Designing a nanobody against the Prp protease of Congzhengia

The surface covered by this nanobody on the ribosomal processing cysteine protease Prp consisted of one face of a helix, the strands beside it and a short connecting loop. It offered a mixture of hydrophobic side chains, polar groups and backbone atoms. Every structure described here was modelled, and every gain, loss or lack of change is a computed estimate rather than a measurement.

Target sequence: MTEICVYRKNKDIVKYSVSGHTGFGPAGEDIVCAAVSALCQAALNGLTDVVGIKAGFEVREGYLACIIPETISEPERRDADILLKTLVLSLKDLEEQYGDYITITELEV

Starting nanobody (VHH): QVQLVESGGGLVQAEGSLRLSCLVSGDVKEFFQLGWYRQAPGKQREFVARIAFLGLINYADSVRGRFTISKDNSKKTLYLQMGSLQPEDTAVYYCRLIYSGDYWGQGTQVTVSS

A model of the two together, with the target as the first chain:
């Protein structure tokens, strides 16, 4: 079971985390894990390498989080929002098809 | 604290092979990304290959089929096996880790002569 948390301050996504992602199951579960990784990597690449945001990161056993700093400019926030909303929309599509393997929780901070 | 040390660069003739190593100092079991970038003279640094979390591996189109990325966890070493090398592969190759921060190594020079 892979658990994804999306953290909002008002309507802005300020953090996302992936946990329980260690160990792949049977072939079907491998596809879900690969899709989650691909989507999260695309968003991360967009944030760090295309927009150029200096994101924060937290990493510990079975837990990964990406943090969008409050110090980013208004244009950077707009570009980040596009990437993050696309990520969340895509992950919800996966959850709808593979809810036994992926759970998305949205939290207000 | 995390440090990245590349080695294995050098001069090689076209169609030759070379293996780069990146020693990851520190106890890094999980990461967002661990991979290789390169920068040719007068060009921007570009993506080469990466291992992402959950084991996803990606290659730049220009190296797909010729380069292989791998990791030996017991040796804490990331590798890049480079085959069928061409002069266009001449660059400084950098190891990059996205973990508790965005870390870069100092780079190792690869020069491919015709």

Residues are numbered sequentially along each chain, not by an antibody scheme. In the starting model, the binder's CDR2 lay against the target helix around Cys33 and Ser37. CDR1 reached from the helix's Gln41 across the strands to the loop at Glu61 and Gly62, while CDR3 met target Asp49, Phe57 and Val59. All edits were made in the binder, and each variant was compared with the reference, meaning the best design up to that point.

Variant 1. The paired edits p.Phe31Tyr in CDR1 and p.Leu54Met in CDR2 were predicted to be helpful. Binder residue 31 only grazed target Val59 and Leu64, before and after. Leu54 had rested on target His21, Phe24, Cys33 and Ser37, whereas Met54 lay against Cys33 and Val36, and binder Phe32 gained contact with target Cys66. The flexible methionine may have fitted the helix more comfortably, but neither edit was tested alone, so neither can take the credit. Both were carried into the new reference.

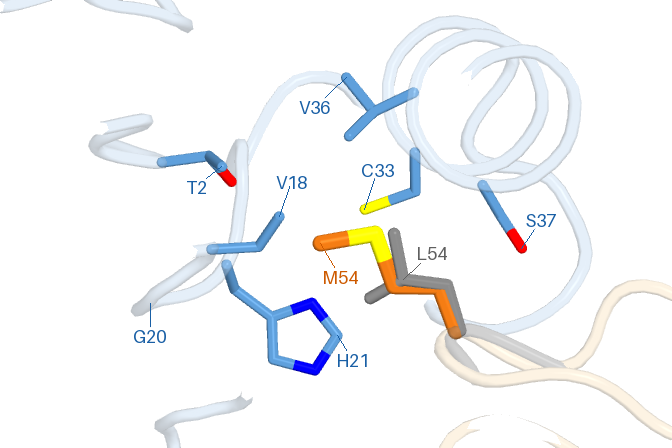
The p.Leu54Met edit, with the old side chain in gray, the new one in orange and target residues, including His21, Cys33, Val36 and Ser37, in blue. Throughout, dashed lines are the polar contacts of just the one model drawn; only those that persist from model to model count as bonds in the text.

Variant 2. In CDR1, p.Glu30His was predicted to be very harmful. Histidine rested against target Glu61, just as glutamate did in the reference. Elsewhere, binder Phe53 lost target Val18, Met54 traded Val36 for Ser37, and the binder's framework residue Tyr37 gained a hydrogen bond to target Asp49. These shifts hardly explain so large a loss. Glu30 had formed hydrogen bonds to target His21 and the Gly62 backbone in the starting model, so its carboxylate may have mattered more than the reference's contacts suggested.

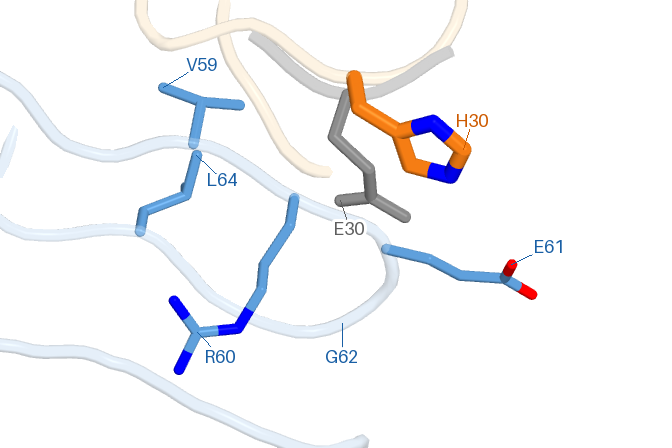
The p.Glu30His edit beside target Arg60, Glu61 and Gly62.

Variant 3. Combining p.Gln33Tyr in CDR1 with p.Ala52Gly in CDR2 was predicted to be severely harmful. Binder Gln33 had hydrogen-bonded to target Gln41 and Asn45 while lying against Leu44, and Ala52 had also touched Gln41. The variant could not be placed reliably on the target. A bulky ring may have crowded the helix, or glycine may have loosened CDR2, but the two effects could not be separated.

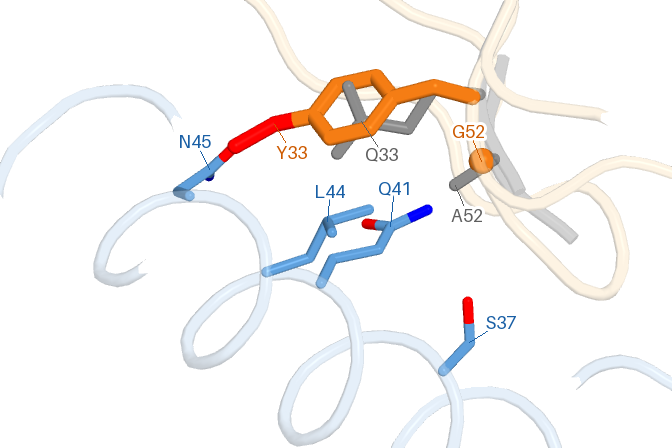
The p.Gln33Tyr and p.Ala52Gly edits near target Ser37, Gln41, Leu44 and Asn45.

Variant 4. On its own, p.Gln33Gly was predicted to be highly harmful. It removed the side chain that had engaged target Gln41, Leu44 and Asn45, and no dependable binding arrangement emerged. A glutamine amide can both donate and accept hydrogen bonds, which probably suited the amides exposed on this helix. Glycine offered no such group and may also have made the loop more flexible.

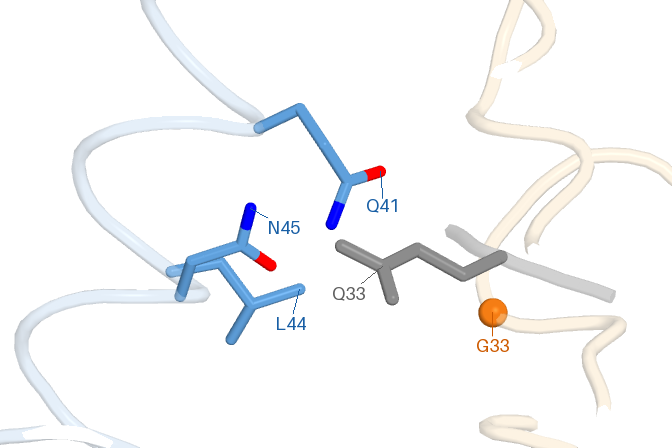
The p.Gln33Gly edit facing target Gln41, Leu44 and Asn45.

Variant 5. The CDR3 edit p.Tyr99Phe was predicted to be harmful. Either ring lay on target Val59. Binder Tyr37 gained a hydrogen bond to target Asp49, while Met54 lost its contact with Val36. The edit removed only a hydroxyl group, which had no evident partner on the target, so the contacts left the loss largely unexplained.

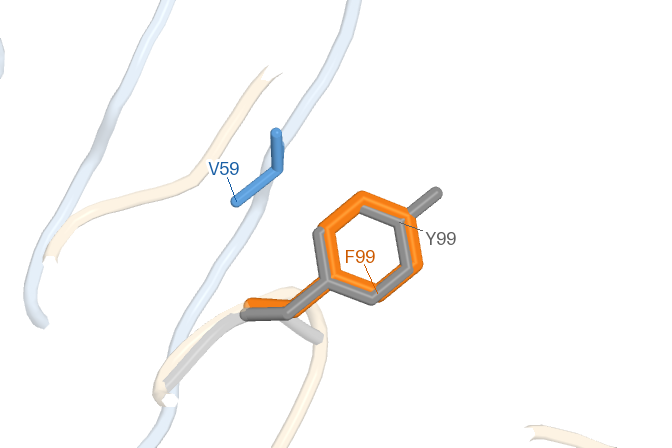
The p.Tyr99Phe edit next to target Val59.

Variant 6. With p.Glu30Ala, the predicted effect was strongly harmful. Alanine touched target Arg60 in place of Glu61. Binder Phe32 gained target Gln41 but lost Ala65 and Cys66, Phe53 lost Val18, and Tyr37 hydrogen-bonded to target Asp49. Both phenylalanines thus gave up contacts with the strands, suggesting that Glu30 helped to seat its neighbours.

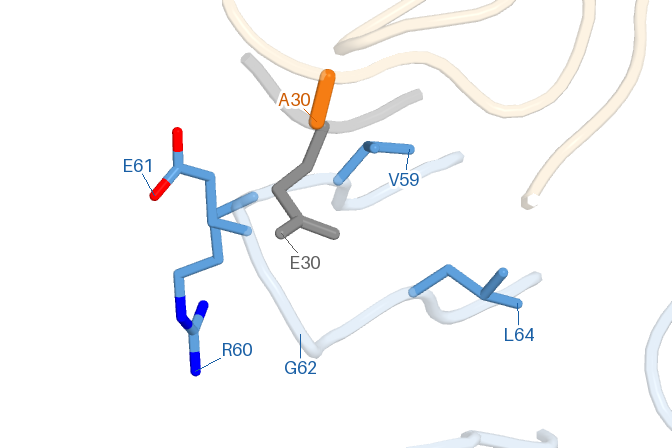
The p.Glu30Ala edit near target Arg60, Glu61 and Gly62.

Variant 7. Shortening a CDR3 side chain through p.Tyr99Asn was predicted to be harmful. Tyrosine had covered target Val59, but asparagine merely brushed Val59 and Phe57. A small polar amide was probably a poor cover for this hydrophobic patch. Since phenylalanine had also fallen short, a ring alone did not seem to account for tyrosine's advantage.

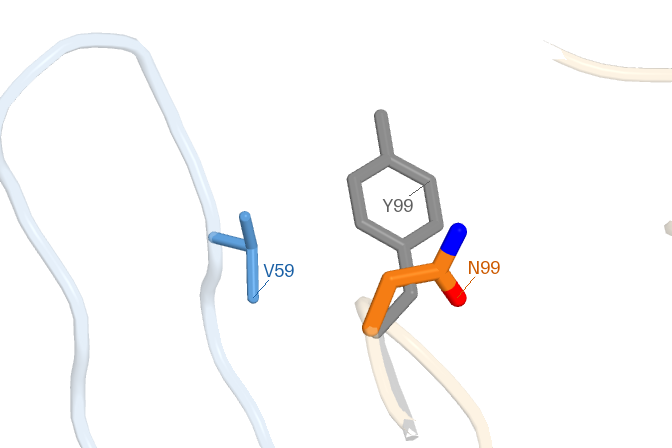
The p.Tyr99Asn edit beside target Val59.

Variant 8. In CDR2, p.Phe53Val was predicted to be very harmful. Phe53 had nestled between helix and strands against target Val18, Ser37, Cys40, Gln41 and Leu64, with its backbone hydrogen-bonded to Ser37. Valine only skimmed Ser37, Gln41 and Leu64, and the hydrogen bond disappeared. Binder Phe32, Gln33 and Met54 also lost some packing. Binder Tyr37 and Arg50 gained a hydrogen bond and a salt bridge, respectively, with target Asp49, but these apparently could not compensate for an underfilled pocket.

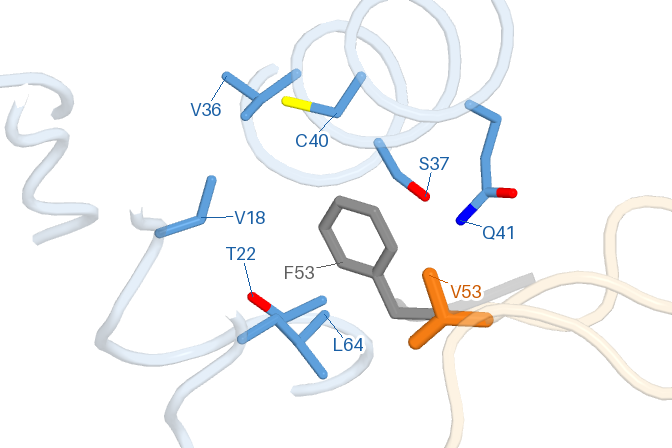
The p.Phe53Val edit among target Val18, Ser37, Cys40, Gln41 and Leu64.

Variant 9. The prediction for p.Glu30Tyr was that it would be highly harmful. Tyrosine kept the contact with target Glu61, and the only loss was between binder Met54 and target Val36, which says little about the size of the effect. Histidine, alanine and tyrosine differ widely in bulk but all lack a negative charge, so the missing carboxylate was a plausible common cause.

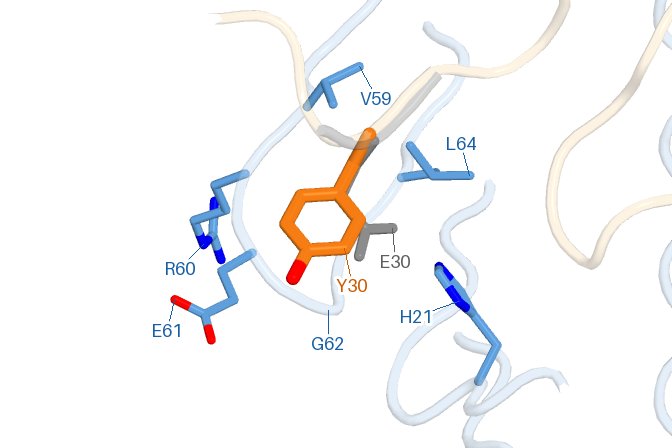
The p.Glu30Tyr edit near target His21, Arg60, Glu61 and Gly62.

Variant 10. Together, p.Glu30Asp and p.Tyr99Leu were predicted to be severely harmful. The original binder residues had rested on target Glu61 and Val59, respectively, and the variant had no reliable placement. Aspartate kept the charge with a shorter reach, while leucine kept hydrophobic bulk without the ring or hydroxyl. Either edit could have been responsible, so this did not establish whether aspartate alone would be tolerated.

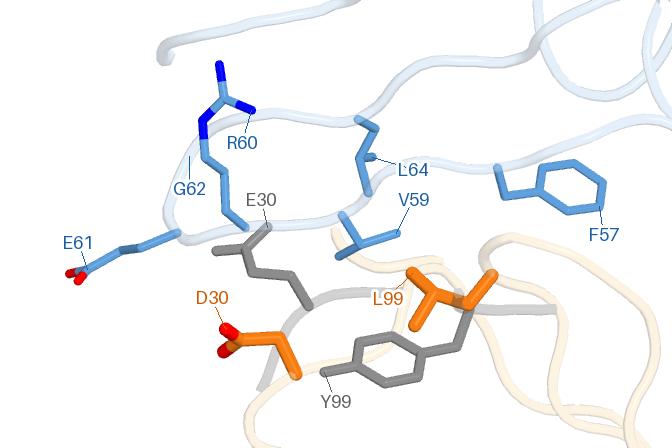
The p.Glu30Asp and p.Tyr99Leu edits, with the variant laid onto the earlier design's pose, near target Phe57, Val59, Glu61 and Gly62.

Variant 11. In CDR3, p.Ser100Arg was predicted to be helpful. Serine had been only just within reach of target Phe57 and Val59. Arginine lay against Val59 and hydrogen-bonded to its backbone. A long side chain with a hydrogen-bond donor at its tip probably suited the exposed edge of this strand. The edit was kept, and this variant became the reference.

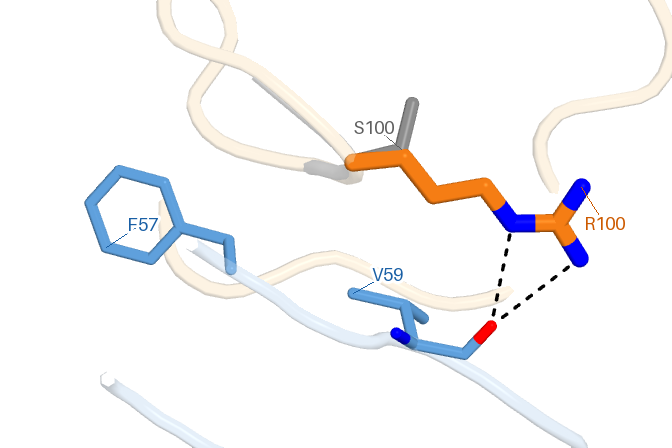
The p.Ser100Arg edit beside target Phe57 and Val59.

Variant 12. At the same position, p.Arg100Val was predicted to be harmful. Valine still touched target Val59, but its side chain could not form the hydrogen bond, and binder Phe32 lost its own contact with Val59. Taken with the serine result, this suggested that the position needed both reach and a donor group.

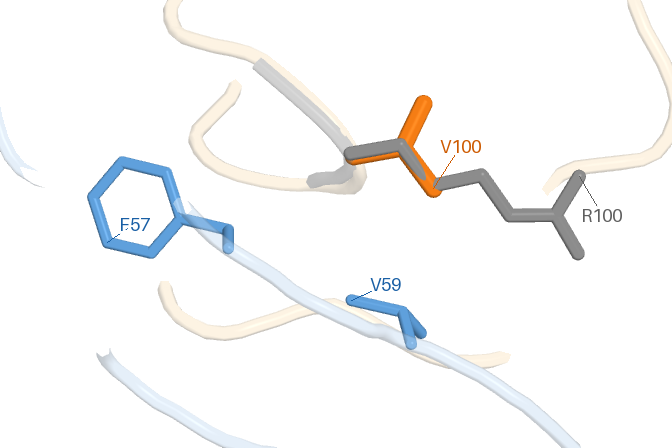
The p.Arg100Val edit next to target Phe57 and Val59.

Variant 13. The edit p.Tyr99Arg was predicted to be strongly harmful. Instead of resting on target Val59, the new arginine formed a hydrogen bond to Asn45 and a salt bridge with Asp49, and the nanobody sat in a different pose. Attractive as those bonds looked, they probably came at the expense of the original fit.

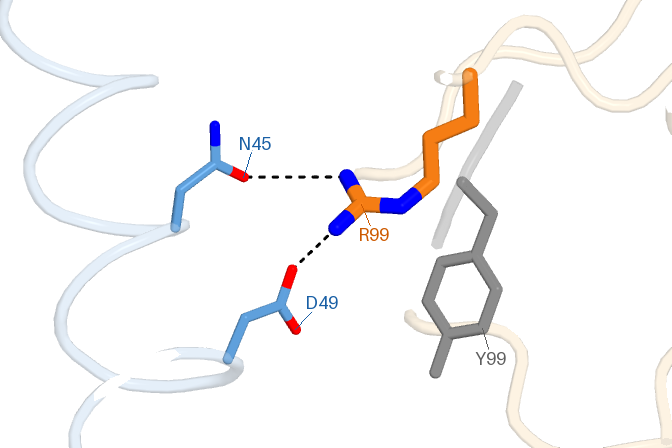
The p.Tyr99Arg edit near target Asn45 and Asp49, with the old binder laid onto the new pose.

Variant 14. A very harmful effect was predicted for p.Arg96Ser in CDR3. Binder Arg96 had formed a salt bridge with target Asp49 at the end of the helix. With serine, which is short and uncharged, the modelling found no trustworthy arrangement of the complex. The charge pair probably anchored this side of the interface, although arginine might also have supported the loop's shape.

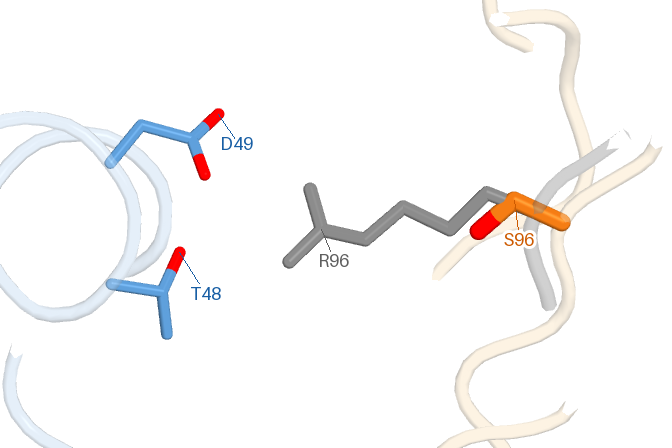
The p.Arg96Ser edit facing target Thr48 and Asp49.

Variant 15. In CDR2, p.Met54Phe was predicted to be helpful. In the reference, methionine rested only on target Cys33, whereas phenylalanine reached Val18, Cys33, Val36 and Ser37. The broad ring probably filled the space between helix and strand more completely. Binder Arg100 stopped packing against target Val59 but retained its hydrogen bond. The edit was carried forward into a new reference.

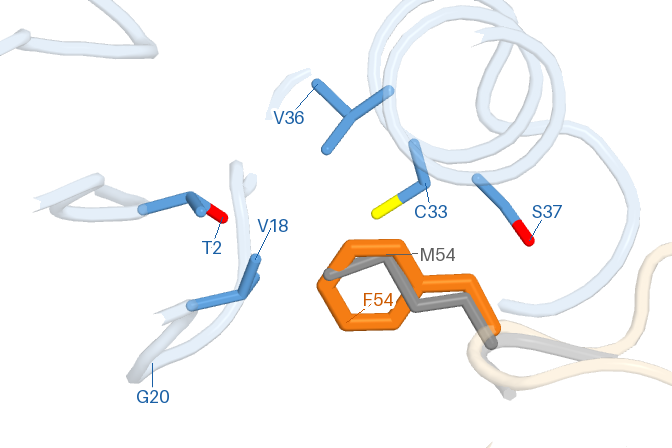
The p.Met54Phe edit among target Val18, Cys33, Val36 and Ser37.

Variant 16. The pair p.Phe32Leu in CDR1 and p.Ile98Val in CDR3 was predicted to be severely harmful. Binder Phe32 had spread across target Leu44, Phe57, Val59, Leu64, Ala65 and Cys66, with Ile98 beside it on Leu44 and Phe57. The variant could not be positioned with confidence. Both edits shrank side chains over the same hydrophobic patch and may have left it poorly filled, though their separate contributions remained unknown.

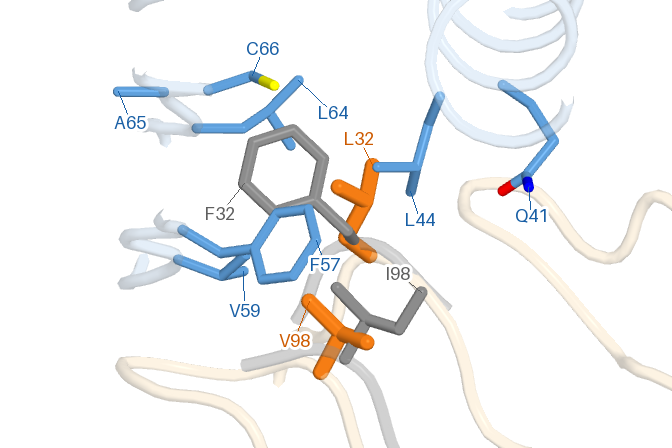
The p.Phe32Leu and p.Ile98Val edits over target Leu44, Phe57, Val59, Leu64 and Cys66.

The best design overall was variant 15, which differed from the start by p.Phe31Tyr, p.Leu54Phe and p.Ser100Arg. It was predicted to be a large improvement on the starting nanobody, and its interface was modelled with confidence.

Final sequence: QVQLVESGGGLVQAEGSLRLSCLVSGDVKEYFQLGWYRQAPGKQREFVARIAFFGLINYADSVRGRFTISKDNSKKTLYLQMGSLQPEDTAVYYCRLIYRGDYWGQGTQVTVSS

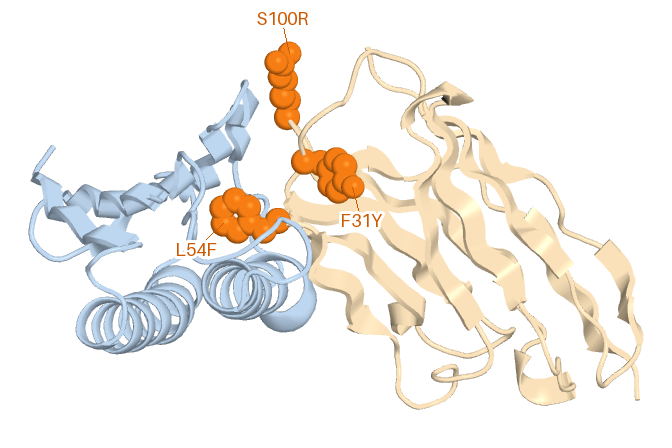
The whole final complex, with the target in pale blue, the binder in pale orange and the side chains that differ from the start as orange spheres.

For this target, the predictions favored large hydrophobic side chains between the helix and the strands. Binder Phe53 filled the pocket by target Val18, Cys40 and Leu64, and Phe54 extended the packing to Cys33 and Val36. Binder Phe32 and Ile98 covered target Leu44 and Phe57, although they were tested only as a pair.

Around that core, the predictions favored specific polar partners: glutamine at binder position 33 for target Gln41 and Asn45, arginine at 96 for Asp49, and arginine at 100 for the Val59 backbone. They also favored tyrosine at binder position 99, over target Val59, and glutamate at 30, which hydrogen-bonded to the target's Gly62 backbone in the final model. The changes to avoid were shrinking the core side chains, removing those polar partners, and replacing Glu30 or Tyr99, even when the replacement kept a similar contact or brought a new salt bridge.